The target is an HTH cro/C1-type domain-containing protein from an unclassified Sporosarcina.

Target sequence: MDIGKFLRQCRKDHGMKQEELAFALNINQSDVSKIERGEKYPALDIFRNWTVQTQAIDLGIAFLYGTEILNTLPDIINTMSTMVAGIIHLF

Starting nanobody, numbered sequentially along its chain: EVQLVESGGGLVQAGGSLRLSCAASGSFSLISVNRWYRQAPGKQRELVASIVLGRITFYVDSVKGRFTISRDNAENTLYLQMNSLKPEDTAVYYCWDFDVDGDLEKYWGQGTQVTVSS

Co-folded model of the target and the binder:
Amino acid sequence: MDIGKFLRQCRKDHGMKQEELAFALNINQSDVSKIERGEKYPALDIFRNWTVQTQAIDLGIAFLYGTEILNTLPDIINTMSTMVAGIIHLF
Amino acid sequence: EVQLVESGGGLVQAGGSLRLSCAASGSFSLISVNRWYRQAPGKQRELVASIVLGRITFYVDSVKGRFTISRDNAENTLYLQMNSLKPEDTAVYYCWDFDVDGDLEKYWGQGTQVTVSS
């Protein structure tokens, strides 16, 4: 459950170069590289836009839900509904 | 490791309906994404529909209102109900499974042909 590995896979599967994605996200290519290597943690808005730009919003929803480990959240249904609603509004 | 087998393809006249099935060799994960893709001759494979956690559905614009993706966890089967079919829907349709709770592995079916005649 490595967020950097997940996001890199999204970019590669969509056929984007790091430069192209950095431009689309309005961040430096070095930040894209650091995020992918796990040296920098993306803010939530960067994560959302990354999945939008790589056409992987469905995967992003499942990744966020899965990586929170359902048994550790006090209200999984409310948390899931909030994450889905927030991500869906980006479309 | 999951094996996916599509069925239900065939020849149908425009305006008709068809239901595709994708049987999985194991249980779908609770934290999974399933997709249907299609590939027309000479074209790139394209996303058609997605279902997240067996519940949240997404569709490309060209199929909205005509196609419905669903999943039956008891039968271990993903479905694509296709209504109001058009000749441009002619393609090989592929089932796809992604297990978020594992090593981020993707699994493809071998495809089923859908041919829509005018």

All structures and binding effects here are computed rather than measured, so they may be mistaken.

Q: What does V52P, in the binder's CDR2, do to the starting design?

A: It is predicted to be deleterious, so the start remains the baseline. Proline restricts the backbone and removes a hydrogen-bond donor, but neither design docks reliably enough for contacts to explain the result.

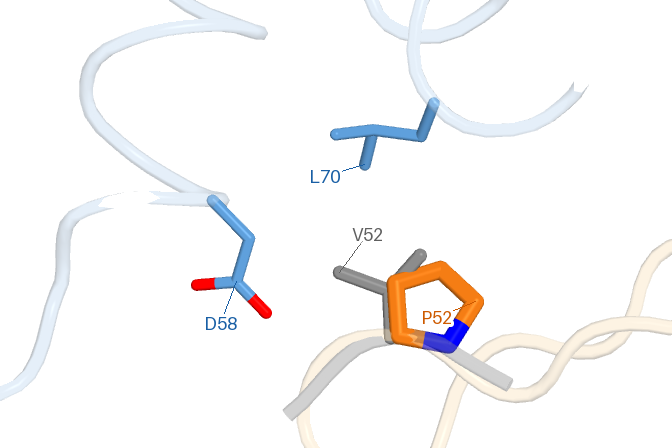
V52P with target D58 and L70, the old binder overlaid on the new pose (old side chain gray, new orange, target residues blue). Dashes in these pictures mark polar contacts in a single prediction; the text follows the consensus of the predictions, so the two can differ.

Q: How do S50L and V52Y fare together in CDR2?

A: The pair underperforms in silico and is dropped. Both edits add bulk, though with no dependable placement before or after, the cause stays open.

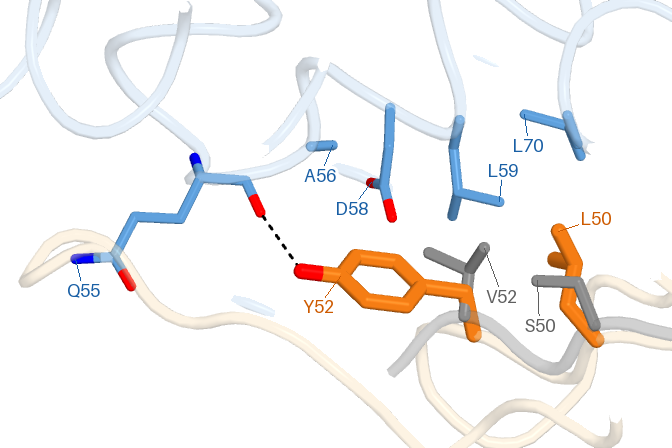
S50L and V52Y with target Q55, D58 and L59, the old binder overlaid on the new pose.

Q: What follows from I31V in CDR1 with F58R in CDR2?

A: The predicted effect is deleterious, and neither edit is kept. One shortens a hydrophobic side chain and the other trades a ring for a positive charge, but the binding mode remains too uncertain to interpret.

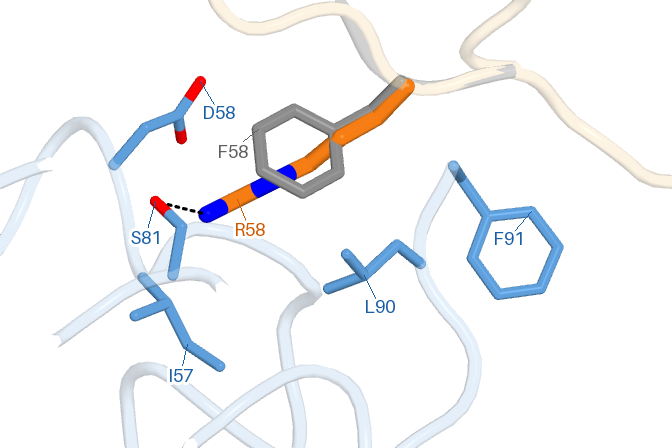
F58R with target D58, L90 and F91, the old binder overlaid on the new pose.

Q: What about F98Y and L104H, both in CDR3?

A: This step is predicted to be roughly neutral, and the baseline stays. Both side chains become more polar, and the nanobody still has no clear position on the target.

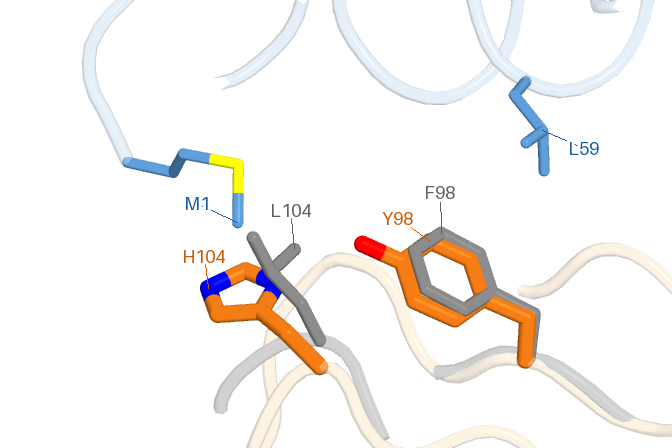
F98Y and L104H with target M1 and L59, the old binder overlaid on the new pose.

Q: How does K106M in CDR3 compare with the baseline?

A: It outperforms in silico and becomes the new baseline. A credible pose emerges, with M106 resting against target Q9 and D13. Methionine keeps much of lysine's reach without the charge, which may make it easier to bury against this helix.

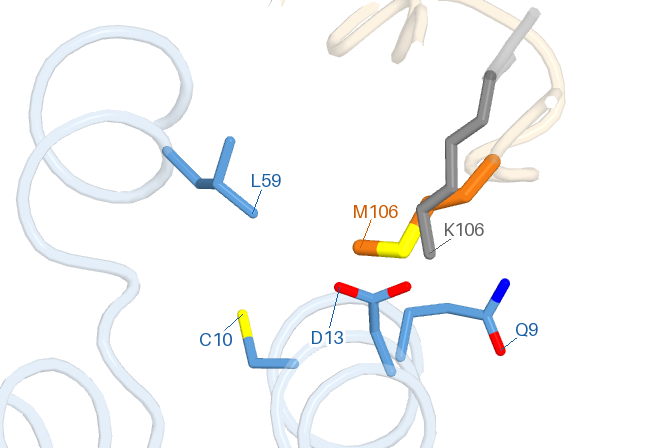
K106M with target Q9, C10, D13 and L59.

Q: With M106 in place, what do I31L and D103G do?

A: Together they are predicted to be beneficial, and both are carried forward. L31 keeps isoleucine's contacts with target G66 and L70 but loses target T67. G103 preserves the backbone hydrogen bond to target K5. Nearby, binder L104 gains packing against target F6 and F63, while binder E105 loses its hydrogen bond to target Q9. Glycine's flexibility may let L104 settle against those rings, though neither edit is tested alone.

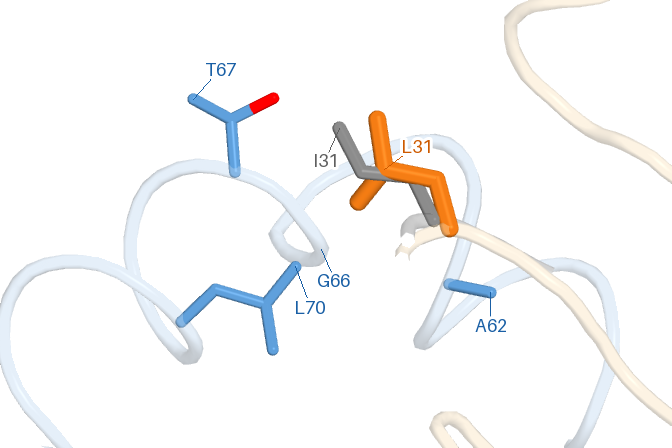
I31L with target A62, G66, T67 and L70.

Q: What happens with L30R in CDR1 and V100I in CDR3?

A: The variant underperforms in silico and is set aside. L30 only grazes target L70, and arginine finds no lasting partner. I100 adds target M1 and F6 to valine's contacts with target A62 and F63, but the pose shifts. Binder L53 trades target G66 for A62 and Y65, and binder V60 reaches target F91, while binder L31 and R35 lose their packing with target L70 and L59, respectively. The gains apparently do not offset the disruption.

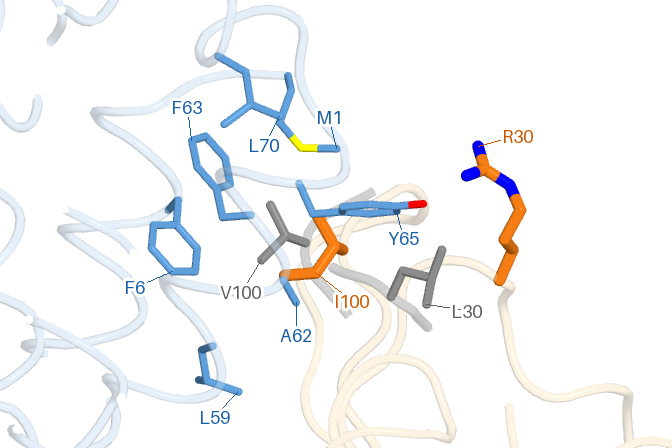
V100I and L30R with target M1, F6, A62, F63 and L70.

Q: How does the baseline respond to S50T and G103Q?

A: The step is predicted to be strongly deleterious and is discarded. In the baseline, S50 hydrogen-bonds to target D58 and the G103 backbone to target K5; the variant has no reliable pose. Threonine's extra methyl might crowd the first bond, or the loop might need glycine's freedom.

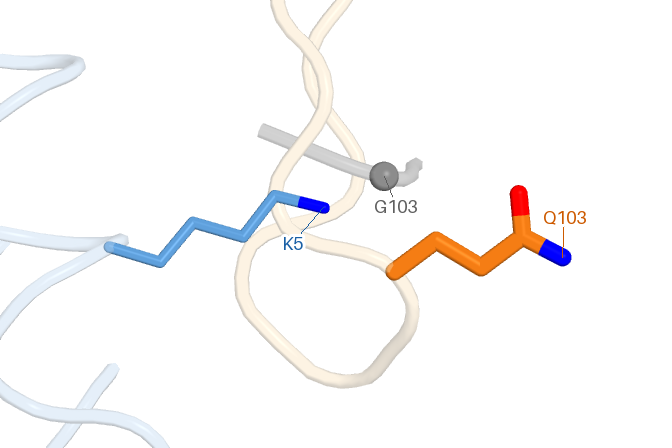
G103Q with target K5.

Q: What is the effect of R55L in CDR2 with F98I in CDR3?

A: They underperform by a wide margin in silico, leaving the baseline unchanged. Binder R55 lies against target L73, and F98 against target F6 and L59, but after the edits the docking becomes uncertain. Branched isoleucine may be a poor substitute for a flat ring, although R55L could also be responsible.

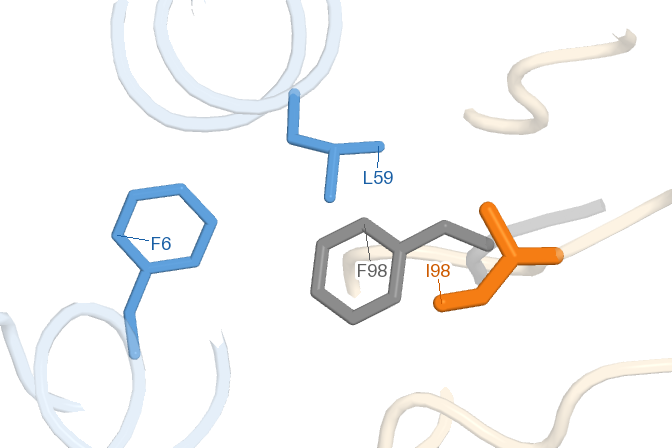
F98I with target F6 and L59.

Q: What does V52A do on its own?

A: It is predicted to be deleterious, so valine stays. V52 sits against target D58 and A62, whereas alanine only brushes the former. Binder L53 picks up target A62, seemingly without making up for the space that valine's methyl groups fill.

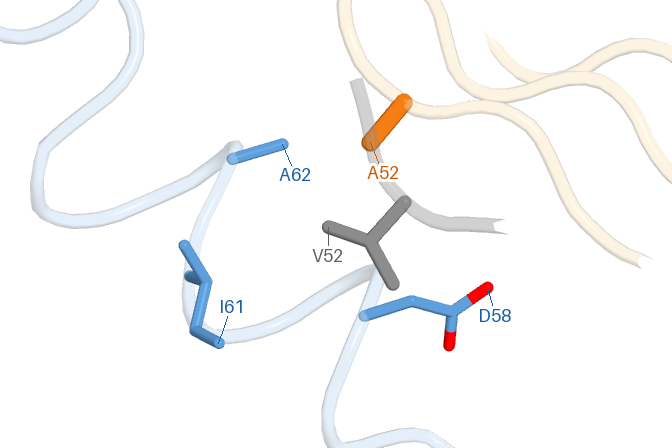
V52A with target D58, I61 and A62.

Q: How do L30F and L104G turn out?

A: In silico they underperform badly and are not kept. L30 is marginal to the interface, but L104 nestles against target K5, F6 and F63 while its backbone hydrogen-bonds to target Q9. The variant cannot be placed with confidence. Removing that leucine side chain is the likelier cause, though the pairing leaves this unproven.

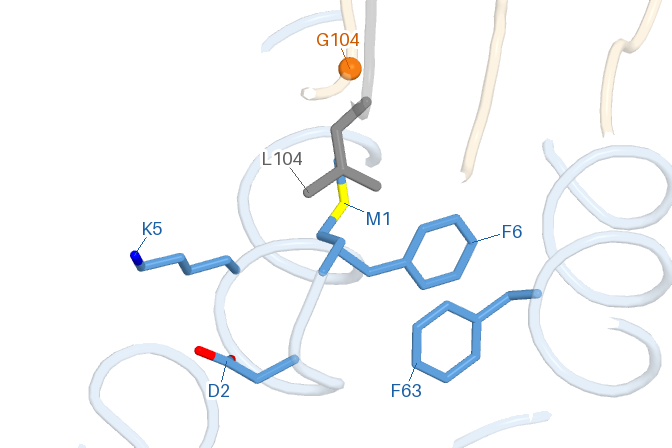
L104G with target K5, F6 and F63.

Q: What comes of combining V33G in CDR1 with G103L?

A: The prediction is strongly deleterious, and the baseline holds. V33 contacts target D58 and L59, and G103 bonds to target K5 through its backbone; no convincing pose survives the edits. Lost packing at position 33 or reduced loop freedom at 103 could each account for this.

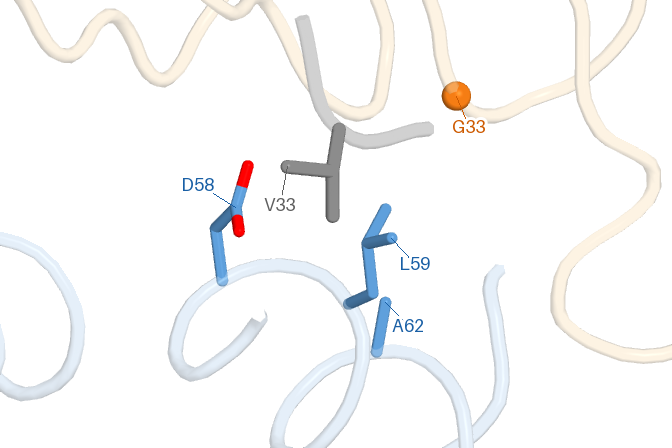
V33G with target D58, L59 and A62.

Q: Where do L30I and F98Y leave the design?

A: It underperforms heavily in silico, so both edits are dropped. L30 skims target L70 and F98 meets target F6 and L59, whereas the variant lacks a settled pose. Tyrosine's hydroxyl may be costly in that nonpolar patch. F98Y also appears in the earlier neutral step, but that baseline has no defined pose to lose.

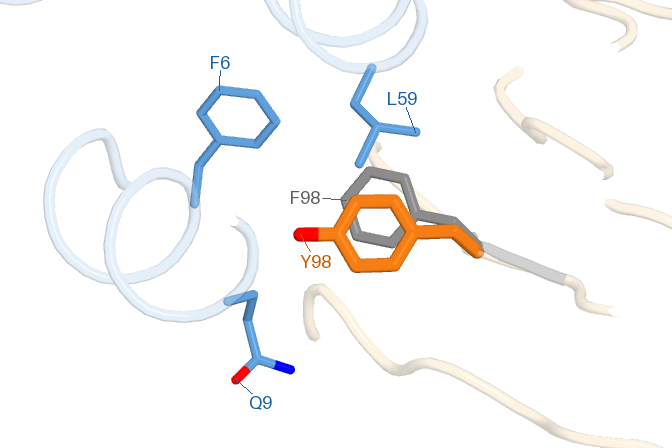
F98Y with target F6, Q9 and L59, the variant overlaid on the earlier design's pose.

Q: What about R35L in CDR1 with L53Y in CDR2?

A: This pair is predicted to be highly deleterious and is rejected. R35 forms a salt bridge with target D58, hydrogen-bonds to the backbone of target Q55 and leans on target L59. L53 covers target G66, I69 and L70. The variant's placement is unclear, perhaps because leucine cannot make arginine's polar bonds, or because tyrosine is too large beside the helix.

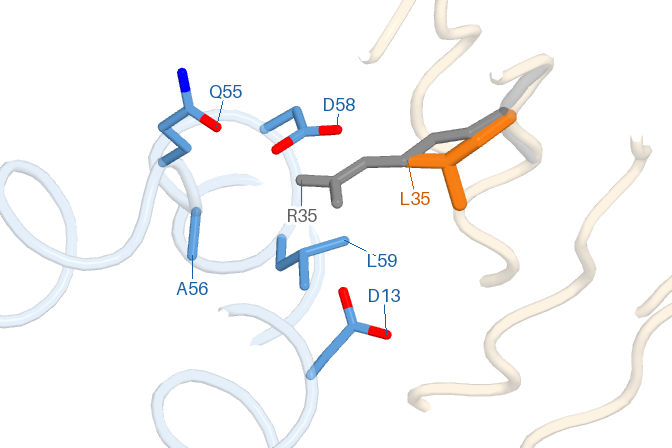
R35L with target Q55, D58 and L59, the variant overlaid on the earlier design's pose.

Q: How does L31I, a return to the starting residue, fare with T57P in CDR2?

A: The combination outperforms in silico and becomes the baseline. I31 retains target G66 and L70 and adds target A62 and T67. T57 has no stable partner, while proline lightly touches target S81 and A85. Binder L47 and S50 gain target F91 and binder I56 gains target S81, although binder F58 loses target D58. Isoleucine may fit the helix more closely and proline may shape CDR2, but their contributions cannot be separated.

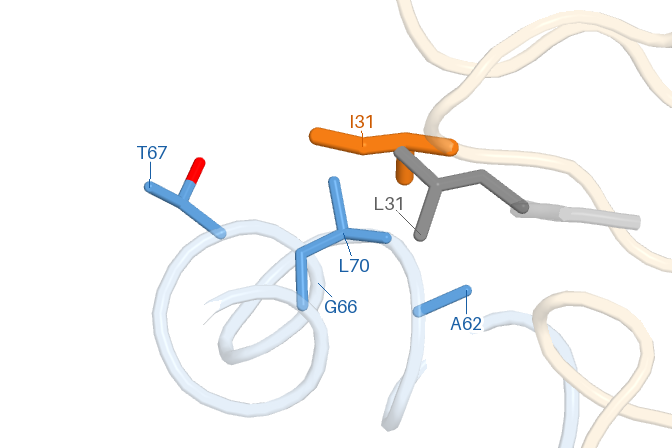
L31I with target A62, G66, T67 and L70.

Q: On this baseline, what do V52A and M106S do?

A: They are predicted to be deleterious, and neither is retained. A52 loses valine's contacts with target D58 and A62, while S106 replaces methionine's packing against target Q9 and D13 with hydrogen bonds. Binder F98 gains target Q9, but binder I31 loses target A62, and binder L47 and S50 lose target F91. Since V52A alone also underperforms, serine's own effect is unclear.

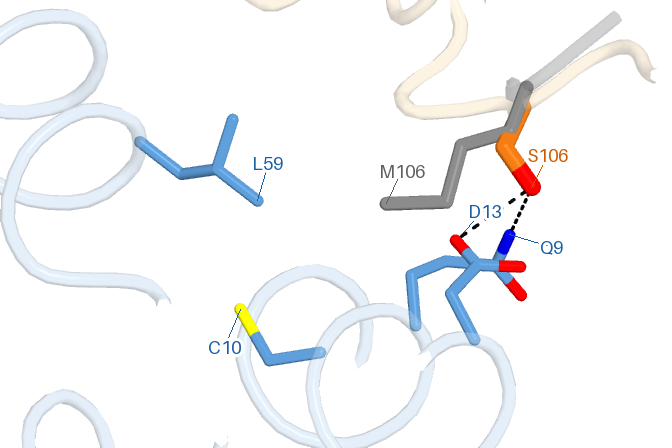
M106S with target Q9, C10, D13 and L59.

Q: What results from R35S with L104M?

A: The variant greatly underperforms in silico and is discarded. It no longer docks reliably. Serine is probably too short to replace arginine's bonds to target Q55 and D58, and flexible methionine may fit target K5, F6 and F63 less snugly than leucine.

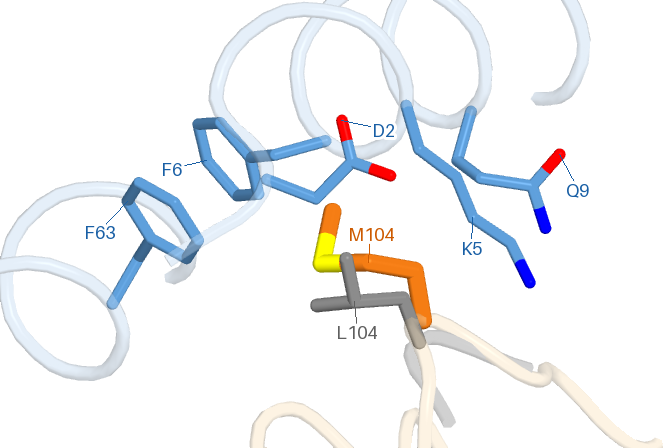
L104M with target K5, F6, Q9 and F63, the variant overlaid on the earlier design's pose.

Q: How do V33H and F98L compare with the baseline?

A: A large deleterious effect is predicted, so the baseline stands. V33 and F98 both touch target L59, with F98 also reaching target F6, and the edited binder has no trustworthy pose. A bulkier, polar histidine or the loss of the phenyl ring could upset this hydrophobic cluster.

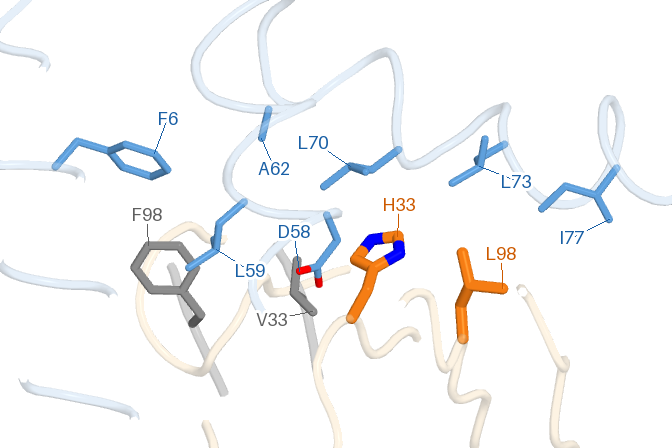
V33H and F98L with target F6, D58 and L59.

Q: What do R35F and F98P do together?

A: They underperform severely in silico and are not adopted. The binding mode becomes uncertain. Phenylalanine cannot reproduce arginine's salt bridge to target D58, and proline removes the ring facing target F6 and L59 while constraining CDR3; either change might suffice.

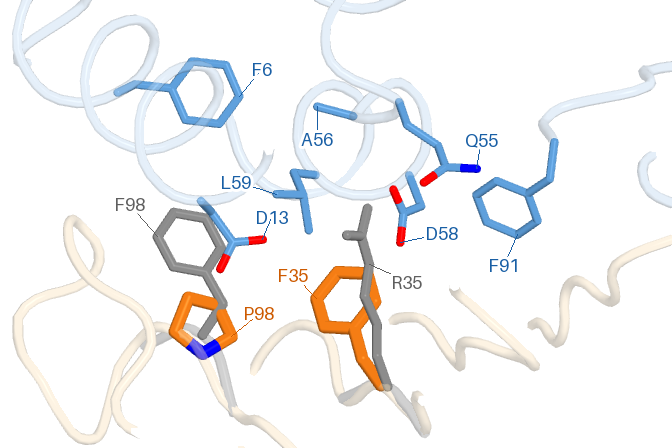
R35F and F98P with target F6, Q55, D58 and L59, the variant overlaid on the earlier design's pose.

The best design overall comes from the L31I and T57P step and differs from the start by T57P, D103G and K106M. It far outperforms the start in silico, with moderate confidence in its predicted interface.

Final sequence: EVQLVESGGGLVQAGGSLRLSCAASGSFSLISVNRWYRQAPGKQRELVASIVLGRIPFYVDSVKGRFTISRDNAENTLYLQMNSLKPEDTAVYYCWDFDVDGGLEMYWGQGTQVTVSS

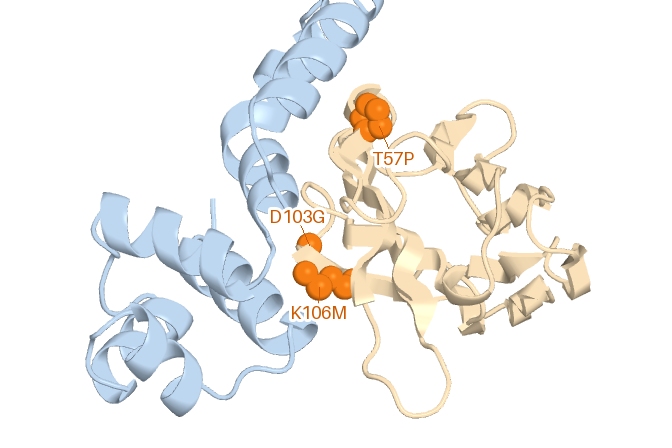
The final complex, with the target pale blue, the binder pale orange and side chains that differ from the start as orange spheres.

The predictions favor a broad hydrophobic face on the binder: aromatic F98 and aliphatic V33, V100 and L104 over target F6, L59, A62 and F63, with aliphatic I31, V52 and L53 along the target helix from D58 to L70. Binder L47, F58 and V60 extend this face to target F91. Polar partners complete it, with binder R35 and S50 engaging target D58, binder Y37, R45 and W96 bonding to target D13, and binder E105 pairing with target K5.

They also favor methionine over lysine at binder position 106 and, on evidence from paired edits only, glycine at 103 and proline at 57. They disfavor shrinking V52 to alanine. Once a pose is established, every step that replaces R35, V33, F98, G103 or L104 is predicted to be strongly deleterious, so these are best left alone, although none of those steps isolates a single edit.